Side-chain replacements in a nanobody against a GST N-terminal domain-containing protein

The target is a GST N-terminal domain-containing protein from Gammaproteobacteria, or possibly one domain of it: MSAKNLNDVQLYYFNTCPYCIKVLLSIKMMGLEFEHKNIHSSEIYKDELIEGGGKKQVPCLRIEENDSVRWLYESSDIIDYLQQRKG

The starting binder is a nanobody (VHH): QVQLQESGGGLVQPGGSLRLSCAASGFTSGDYVDNWVRQAPGEGREWVSSIDSGGGSTYYADSVKGRFTIARDNVKNTLYLLMDSLKSDDTAVYYCARLWYDYYTPNRVSVSWGQGTQVTVSS

In silico complex, binder last:
Amino acid sequence: MSAKNLNDVQLYYFNTCPYCIKVLLSIKMMGLEFEHKNIHSSEIYKDELIEGGGKKQVPCLRIEENDSVRWLYESSDIIDYLQQRKG
Amino acid sequence: QVQLQESGGGLVQPGGSLRLSCAASGFTSGDYVDNWVRQAPGEGREWVSSIDSGGGSTYYADSVKGRFTIARDNVKNTLYLLMDSLKSDDTAVYYCARLWYDYYTPNRVSVSWGQGTQVTVSS
Repeated sequence: MSAKNLNDVQLYYFNTCPYCIKVLLSIKMMGLEFEHKNIHSSEIYKDELIEGGGKKQVPCLRIEENDSVRWLYESSDIIDYLQQRKG
Repeated sequence: QVQLQESGGGLVQPGGSLRLSCAASGFTSGDYVDNWVRQAPGEGREWVSSIDSGGGSTYYADSVKGRFTIARDNVKNTLYLLMDSLKSDDTAVYYCARLWYDYYTPNRVSVSWGQGTQVTVSS
């Protein structure tokens, strides 16, 4: 049984963030695979989050929608979005 | 790769207590977070509690705060869930899960799951 790969989303997080842990486990329980960007390991990822999302707050999901990018904060909203993408 | 094995489940009356154990064997490089997750009949898996590898930070779902305690014995590499004041809606299969990553490849996050242990709260 293979995971469902998503190419249009990325999760910004860091390892010891409690809301990030909840989101990461939810992603694995849903069987989803997509890129995760650790903002403590890379200044590039931190800069992307601040410039794109407008604040250095995690967890945050970057969502590519047609010709635009949506930055979704709040762990519960992220989980609800991913549940819909799971199908 | 780390292997996880839960134990300590069983049948208990409402208001009762149980202690679940999760023995970890094998190698985990880098930092990790250990977790308890449960699945009631006919439902999806629900996160219950987490503890970091150092044991200093613990986290709980609102539904279990004040009743459940997560702990880890790093010498024995064993995760515990102490469950008090059990209710019928705590009936579920309880899984332990280890979430880990490599410092040098930060885009990699991995999970290992145990097989689960049944907890039944019934009068």

The target site has a helical part, including P18, I21, K22, L24, L25, K28 and M29, alongside strand and loop residues such as Y13, N15, T16, E33, H36 and N38. Numbering is sequential along each chain and follows no antibody scheme. All structures, and all verdicts on whether binding rises, falls or holds, are computed rather than measured.

Is Y59->P with L99->V harmful or helpful to the complex? Harmful, by prediction. In the starting binder, Y59 in CDR2 rests on target P18, and L99 in CDR3 meets target L24 and L25. The mutant cannot be placed reliably, so its contacts are unknown. Proline may distort the backbone and valine may fall short of the leucines, but neither effect is isolated.

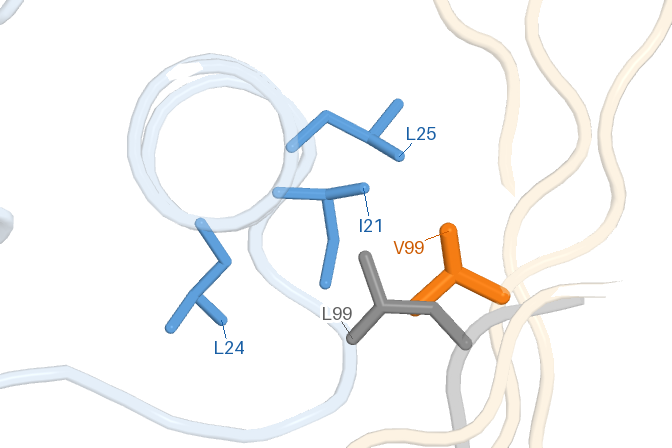
Binder L99->V near target I21, L24 and L25, with the old side chain gray, the new one orange and target residues blue. Here and below, any dashes link polar atoms that lie close in one sampled model; the text counts only contacts that most of the models share.

Is Y59->R with Y101->I bad news for binding? Yes, predicted binding suffers. These replacements remove the rings that lie against target P18 and, from CDR3, target N15. No dependable model of the complex emerges to show which change matters.

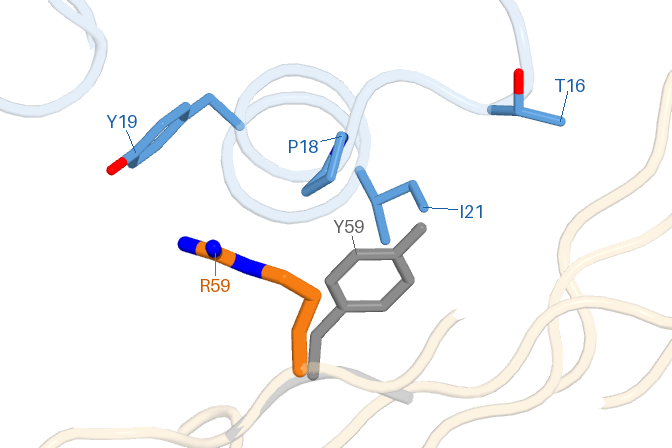
Binder Y59->R near target T16, P18, Y19 and I21.

What does Y101->Q do to complex formation? It is predicted to leave it about the same, so the starting design stays. Glutamine trades the tyrosine's contact with target N15 for a hydrogen bond to target Y13. Elsewhere, binder V33 shifts from target I21 to N15, binder W47 and Y59 gain contacts, and binder N35 leaves target L25. The gains and losses may cancel.

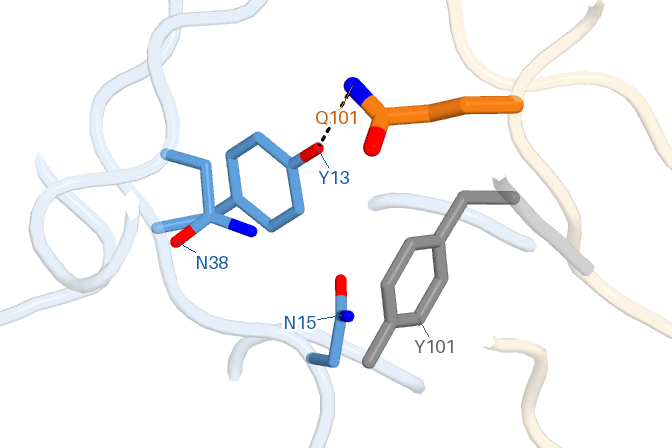
Binder Y101->Q near target Y13, N15 and N38.

Does L99->F with V109->T disrupt association with the target? Yes, predicted association is severely disrupted. V109 in CDR3 normally nestles against target Y13, L24 and H36, with a backbone hydrogen bond to target K28. Threonine would bring a hydroxyl into that packing, while phenylalanine might crowd target L24 and L25. Both ideas are conjecture, since the mutant has no trustworthy bound arrangement.

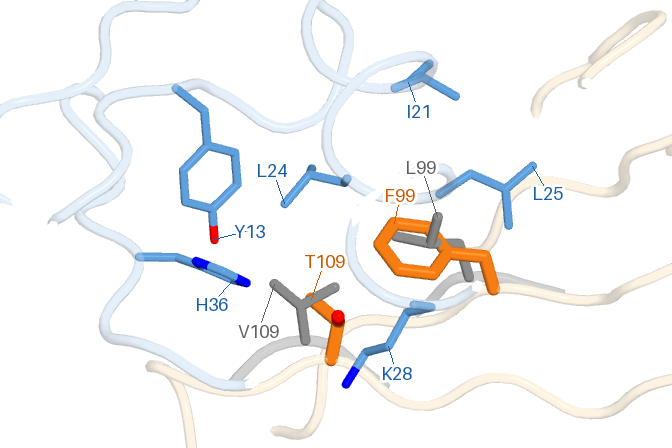
Binder V109->T and L99->F near target Y13, L24, L25, K28 and H36.

How does the mutant with S50->D and Y59->F fare against the best design so far? It is predicted to fare worse. S50 in CDR2 only grazes target I21, so aspartate could put a charge beside a nonpolar surface. Phenylalanine retains the ring that meets target P18 but lacks the hydroxyl. The modelled complex is too uncertain to explain the decline.

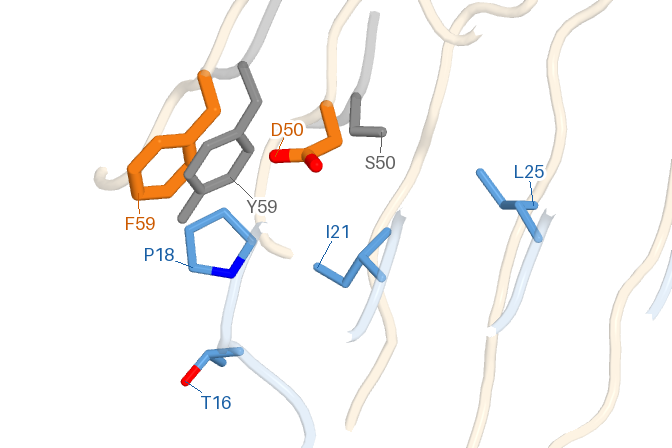
Binder Y59->F and S50->D near target T16, P18, I21 and L25.

Is Y59->R alone harmful or helpful? Harmful, according to the prediction. Arginine still lies against target P18, and binder L99 and W113 even add contacts with target I21 and L25, respectively. The contacts therefore do not explain the loss, though a charged group may suit this nonpolar spot poorly.

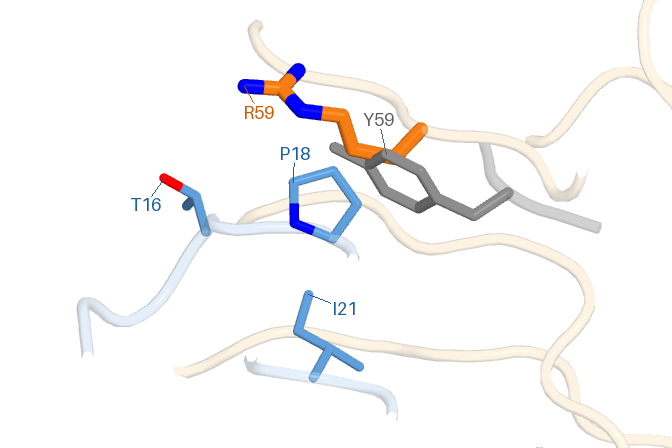
Binder Y59->R near target T16, P18 and I21.

Is Y59->M with Y101->F bad news for binding? No, good news: predicted binding rises, and both replacements are carried forward. M59 keeps target P18 and adds I21, while F101 keeps target N15 and adds Y13, I21 and L24. A flexible nonpolar chain and a ring without a hydroxyl plausibly suit this largely hydrophobic surface, although their contributions cannot be separated. Binder L99 also trades target L25 for I21, and N107 in CDR3 moves its hydrogen bonding from target Y45 to S41 and the N38 backbone.

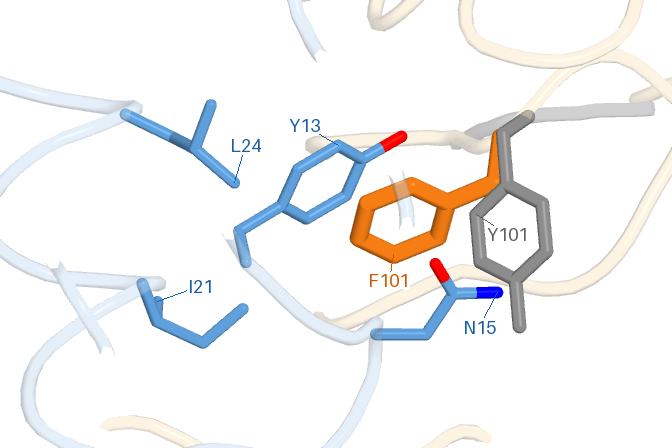
Binder Y101->F near target Y13, N15, I21 and L24.

What do N107->Y and V109->D together do to complex formation? It is predicted to be disfavoured. Y107 touches target E35 but gives up the hydrogen bonds to target N38 and S41. D109 keeps the backbone bond to target K28, forms a salt bridge with that lysine and hydrogen bonds to target H36, yet loses the valine's packing. The new polar contacts apparently do not repay what the pair removes.

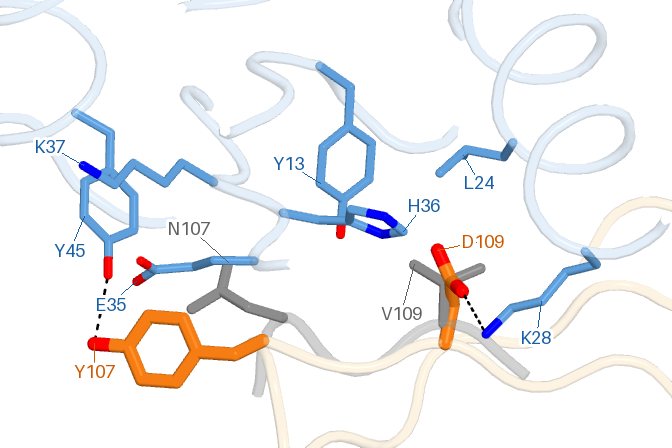
Binder V109->D and N107->Y near target Y13, L24, K28, E35 and H36.

Does V109->L disrupt association? Yes, it is predicted to weaken. Leucine touches target L24, K28 and H36, but loses target Y13 and the backbone hydrogen bond to K28. Binder F101 also leaves target L24, and binder N107 loses its hydrogen bonds. The longer side chain may push CDR3 out of position, even though it is still hydrophobic.

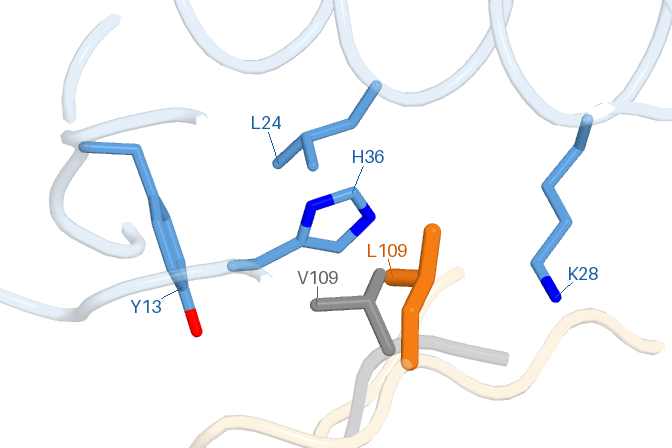
Binder V109->L near target Y13, L24, K28 and H36.

How does Y104->G with N107->H compare with the best design so far? It is predicted to fare better, and both replacements are kept. Position 104 in CDR3 makes no lasting target contact before or after. H107 exchanges the asparagine's hydrogen bonds for one to target Y13 and settles against target Y13, H36 and K37. Binder D52 and S57 now reach target T16, although L99, F101 and V109 each lose some packing. Histidine's ability to pack and hydrogen bond at once may suit this strand surface, but glycine could also help by letting the loop bend.

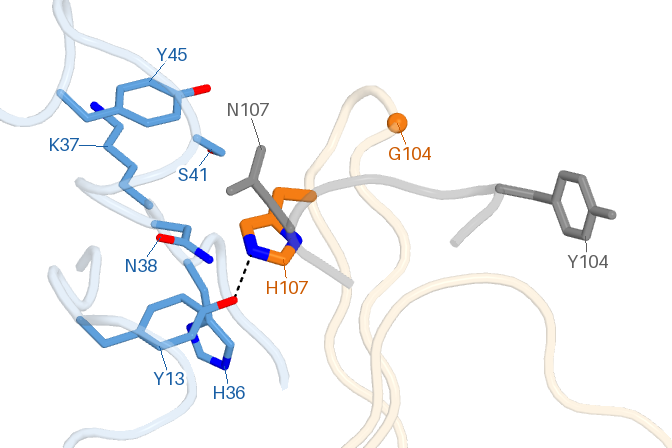
Binder N107->H and Y104->G near target Y13, H36, K37, N38 and S41.

Is H107->L with R108->Y harmful or helpful? It is predicted to be very harmful. L107 touches target E33 in place of the histidine's strand contacts. R108 in CDR3 forms a salt bridge with that same glutamate, whereas Y108 finds no stable partner. The binder's D52 and S57 also let go of target T16. Losing neighbouring polar anchors together probably unsettles the loop.

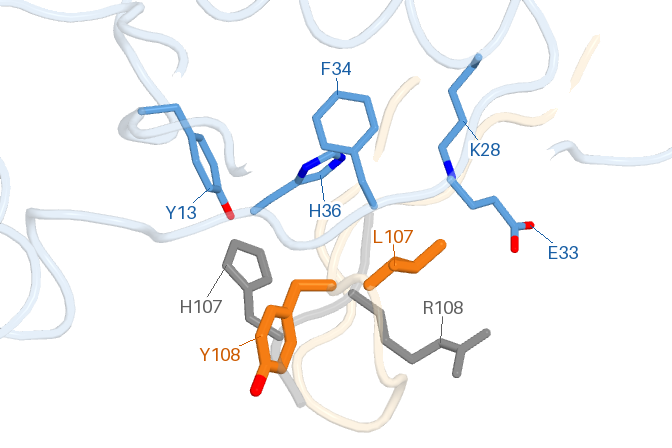
Binder H107->L and R108->Y near target Y13, E33 and H36, with the old binder overlaid on the new pose.

Is Y103->G with R108->Q bad news for binding? Yes, predicted binding suffers greatly. Y103 in CDR3 hydrogen bonds to target N15 and N38 and leans on N38, all of which glycine forfeits. Neutral Q108 cannot maintain the salt bridge to target E33, and binder H107 loses its hold on target Y13. Either replacement, or both, could account for the drop.

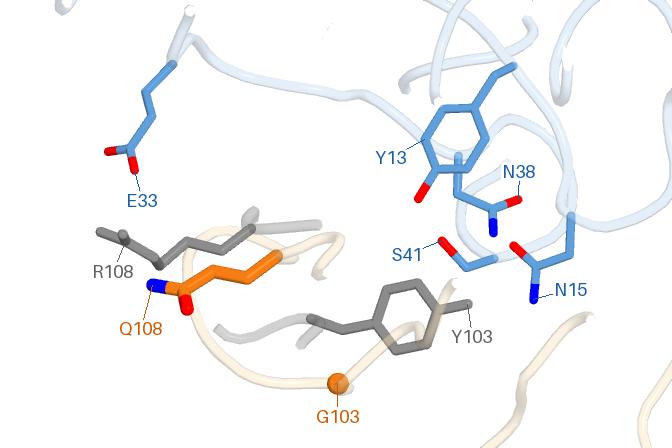
Binder Y103->G and R108->Q near target Y13, N15, E33 and N38.

What is the effect of F101->D on complex formation? It is predicted to be disfavoured. Ring packing against target Y13 and N15 gives way to hydrogen bonds with target Y13, N15 and N38, while binder Y103 loses its own bond to N38. Aspartate may compete with Y103, and stripping water from its charge may cost more than the new bonds return. That would fit the earlier tolerance of uncharged glutamine here.

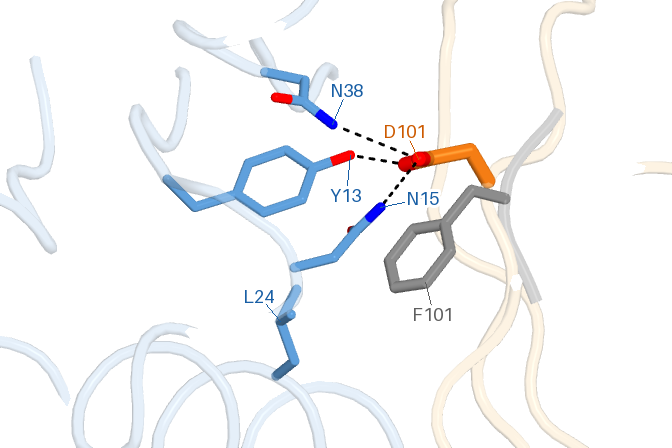
Binder F101->D near target Y13, N15, L24 and N38.

Does V111->A disrupt association? No, association is predicted to be promoted, and this mutant becomes the best design so far. This CDR3 position touches target K28 with either side chain, so the contacts do not explain the gain. A smaller group may simply fit more easily beside the lysine.

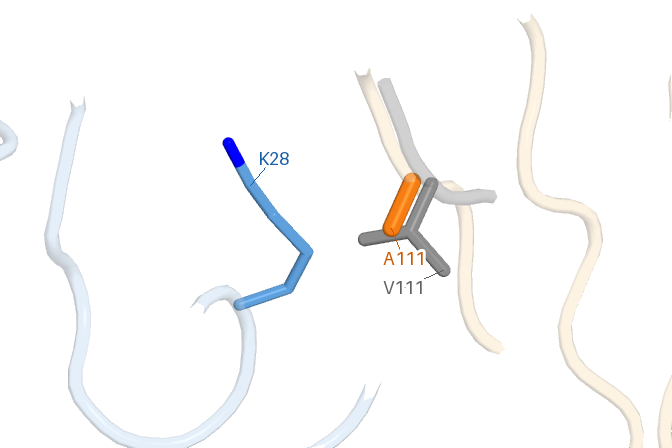
Binder V111->A near target K28.

How does S57->K fare against the best design so far? About equally, by prediction, so serine stays. Both side chains at this CDR2 position touch target T16. The lysine's charged tip may remain in water, where it would change little.

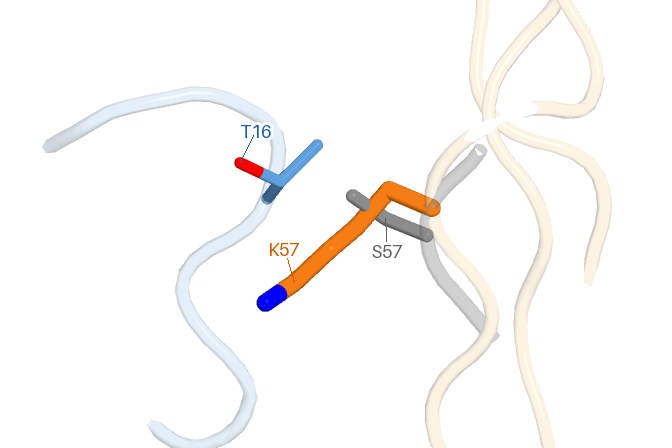
Binder S57->K near target T16.

Is F101->Y with H107->D harmful or helpful? Harmful, in the computed comparison. Y101 preserves the contacts with target Y13 and N15. D107 keeps a backbone-to-backbone hydrogen bond with target H36 and bonds to the target N38 backbone, but loses the histidine's bond to target Y13 and its packing, by now against Y13, H36 and N38. Binder Y103 also releases target N38, and binder R108 loses its salt bridge. This points toward D107, though it is not tested alone.

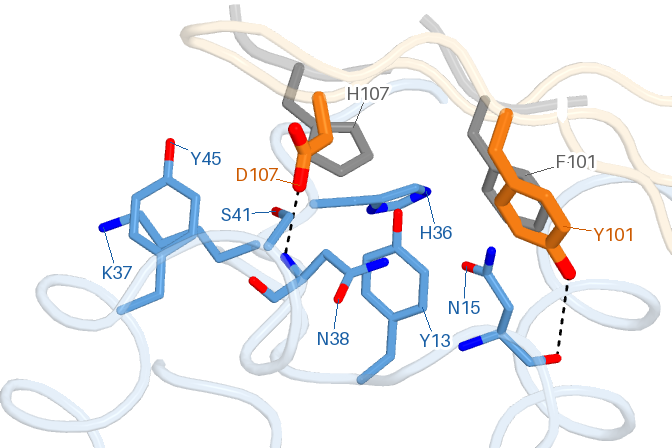
Binder H107->D and F101->Y near target Y13, N15, H36 and N38.

The best design overall carries Y59->M, Y101->F, Y104->G, N107->H and V111->A, and is predicted to bind far better than the start, with a confidently modelled interface: QVQLQESGGGLVQPGGSLRLSCAASGFTSGDYVDNWVRQAPGEGREWVSSIDSGGGSTMYADSVKGRFTIARDNVKNTLYLLMDSLKSDDTAVYYCARLWFDYGTPHRVSASWGQGTQVTVSS

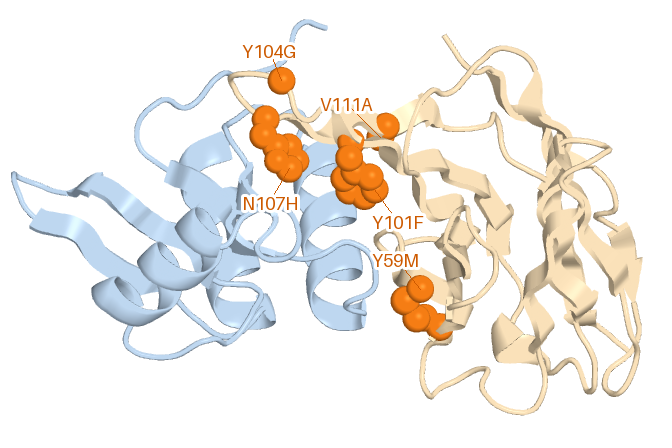
The whole final complex, with the target pale blue, the binder pale orange and side chains that differ from the start as orange spheres.

On the target's helical surface, the predictions favour nonpolar side chains of the right size. Binder M59 covers target P18 and I21, and L99 meets target L24 and L25, supported by the untested framework residues W47 and W113. Near target L24 and K28, compact residues do best: valine over leucine at binder position 109, and alanine over valine at 111.

Along the strands and loops, the predictions favour rings and well-placed polar groups: binder F101 against target Y13 and N15, Y103 bonding to target N15 and N38, H107 against target Y13 and H36, and a positive R108 opposite target E33. Support for binder M59, L99, Y103, G104, H107 and R108 comes from paired replacements, so their individual worth is less certain. The predictions argue against arginine at 59, aspartate at 101, extra bulk at 109 and stripping CDR3 of its polar anchors. They also caution against giving up close packing merely to add hydrogen bonds.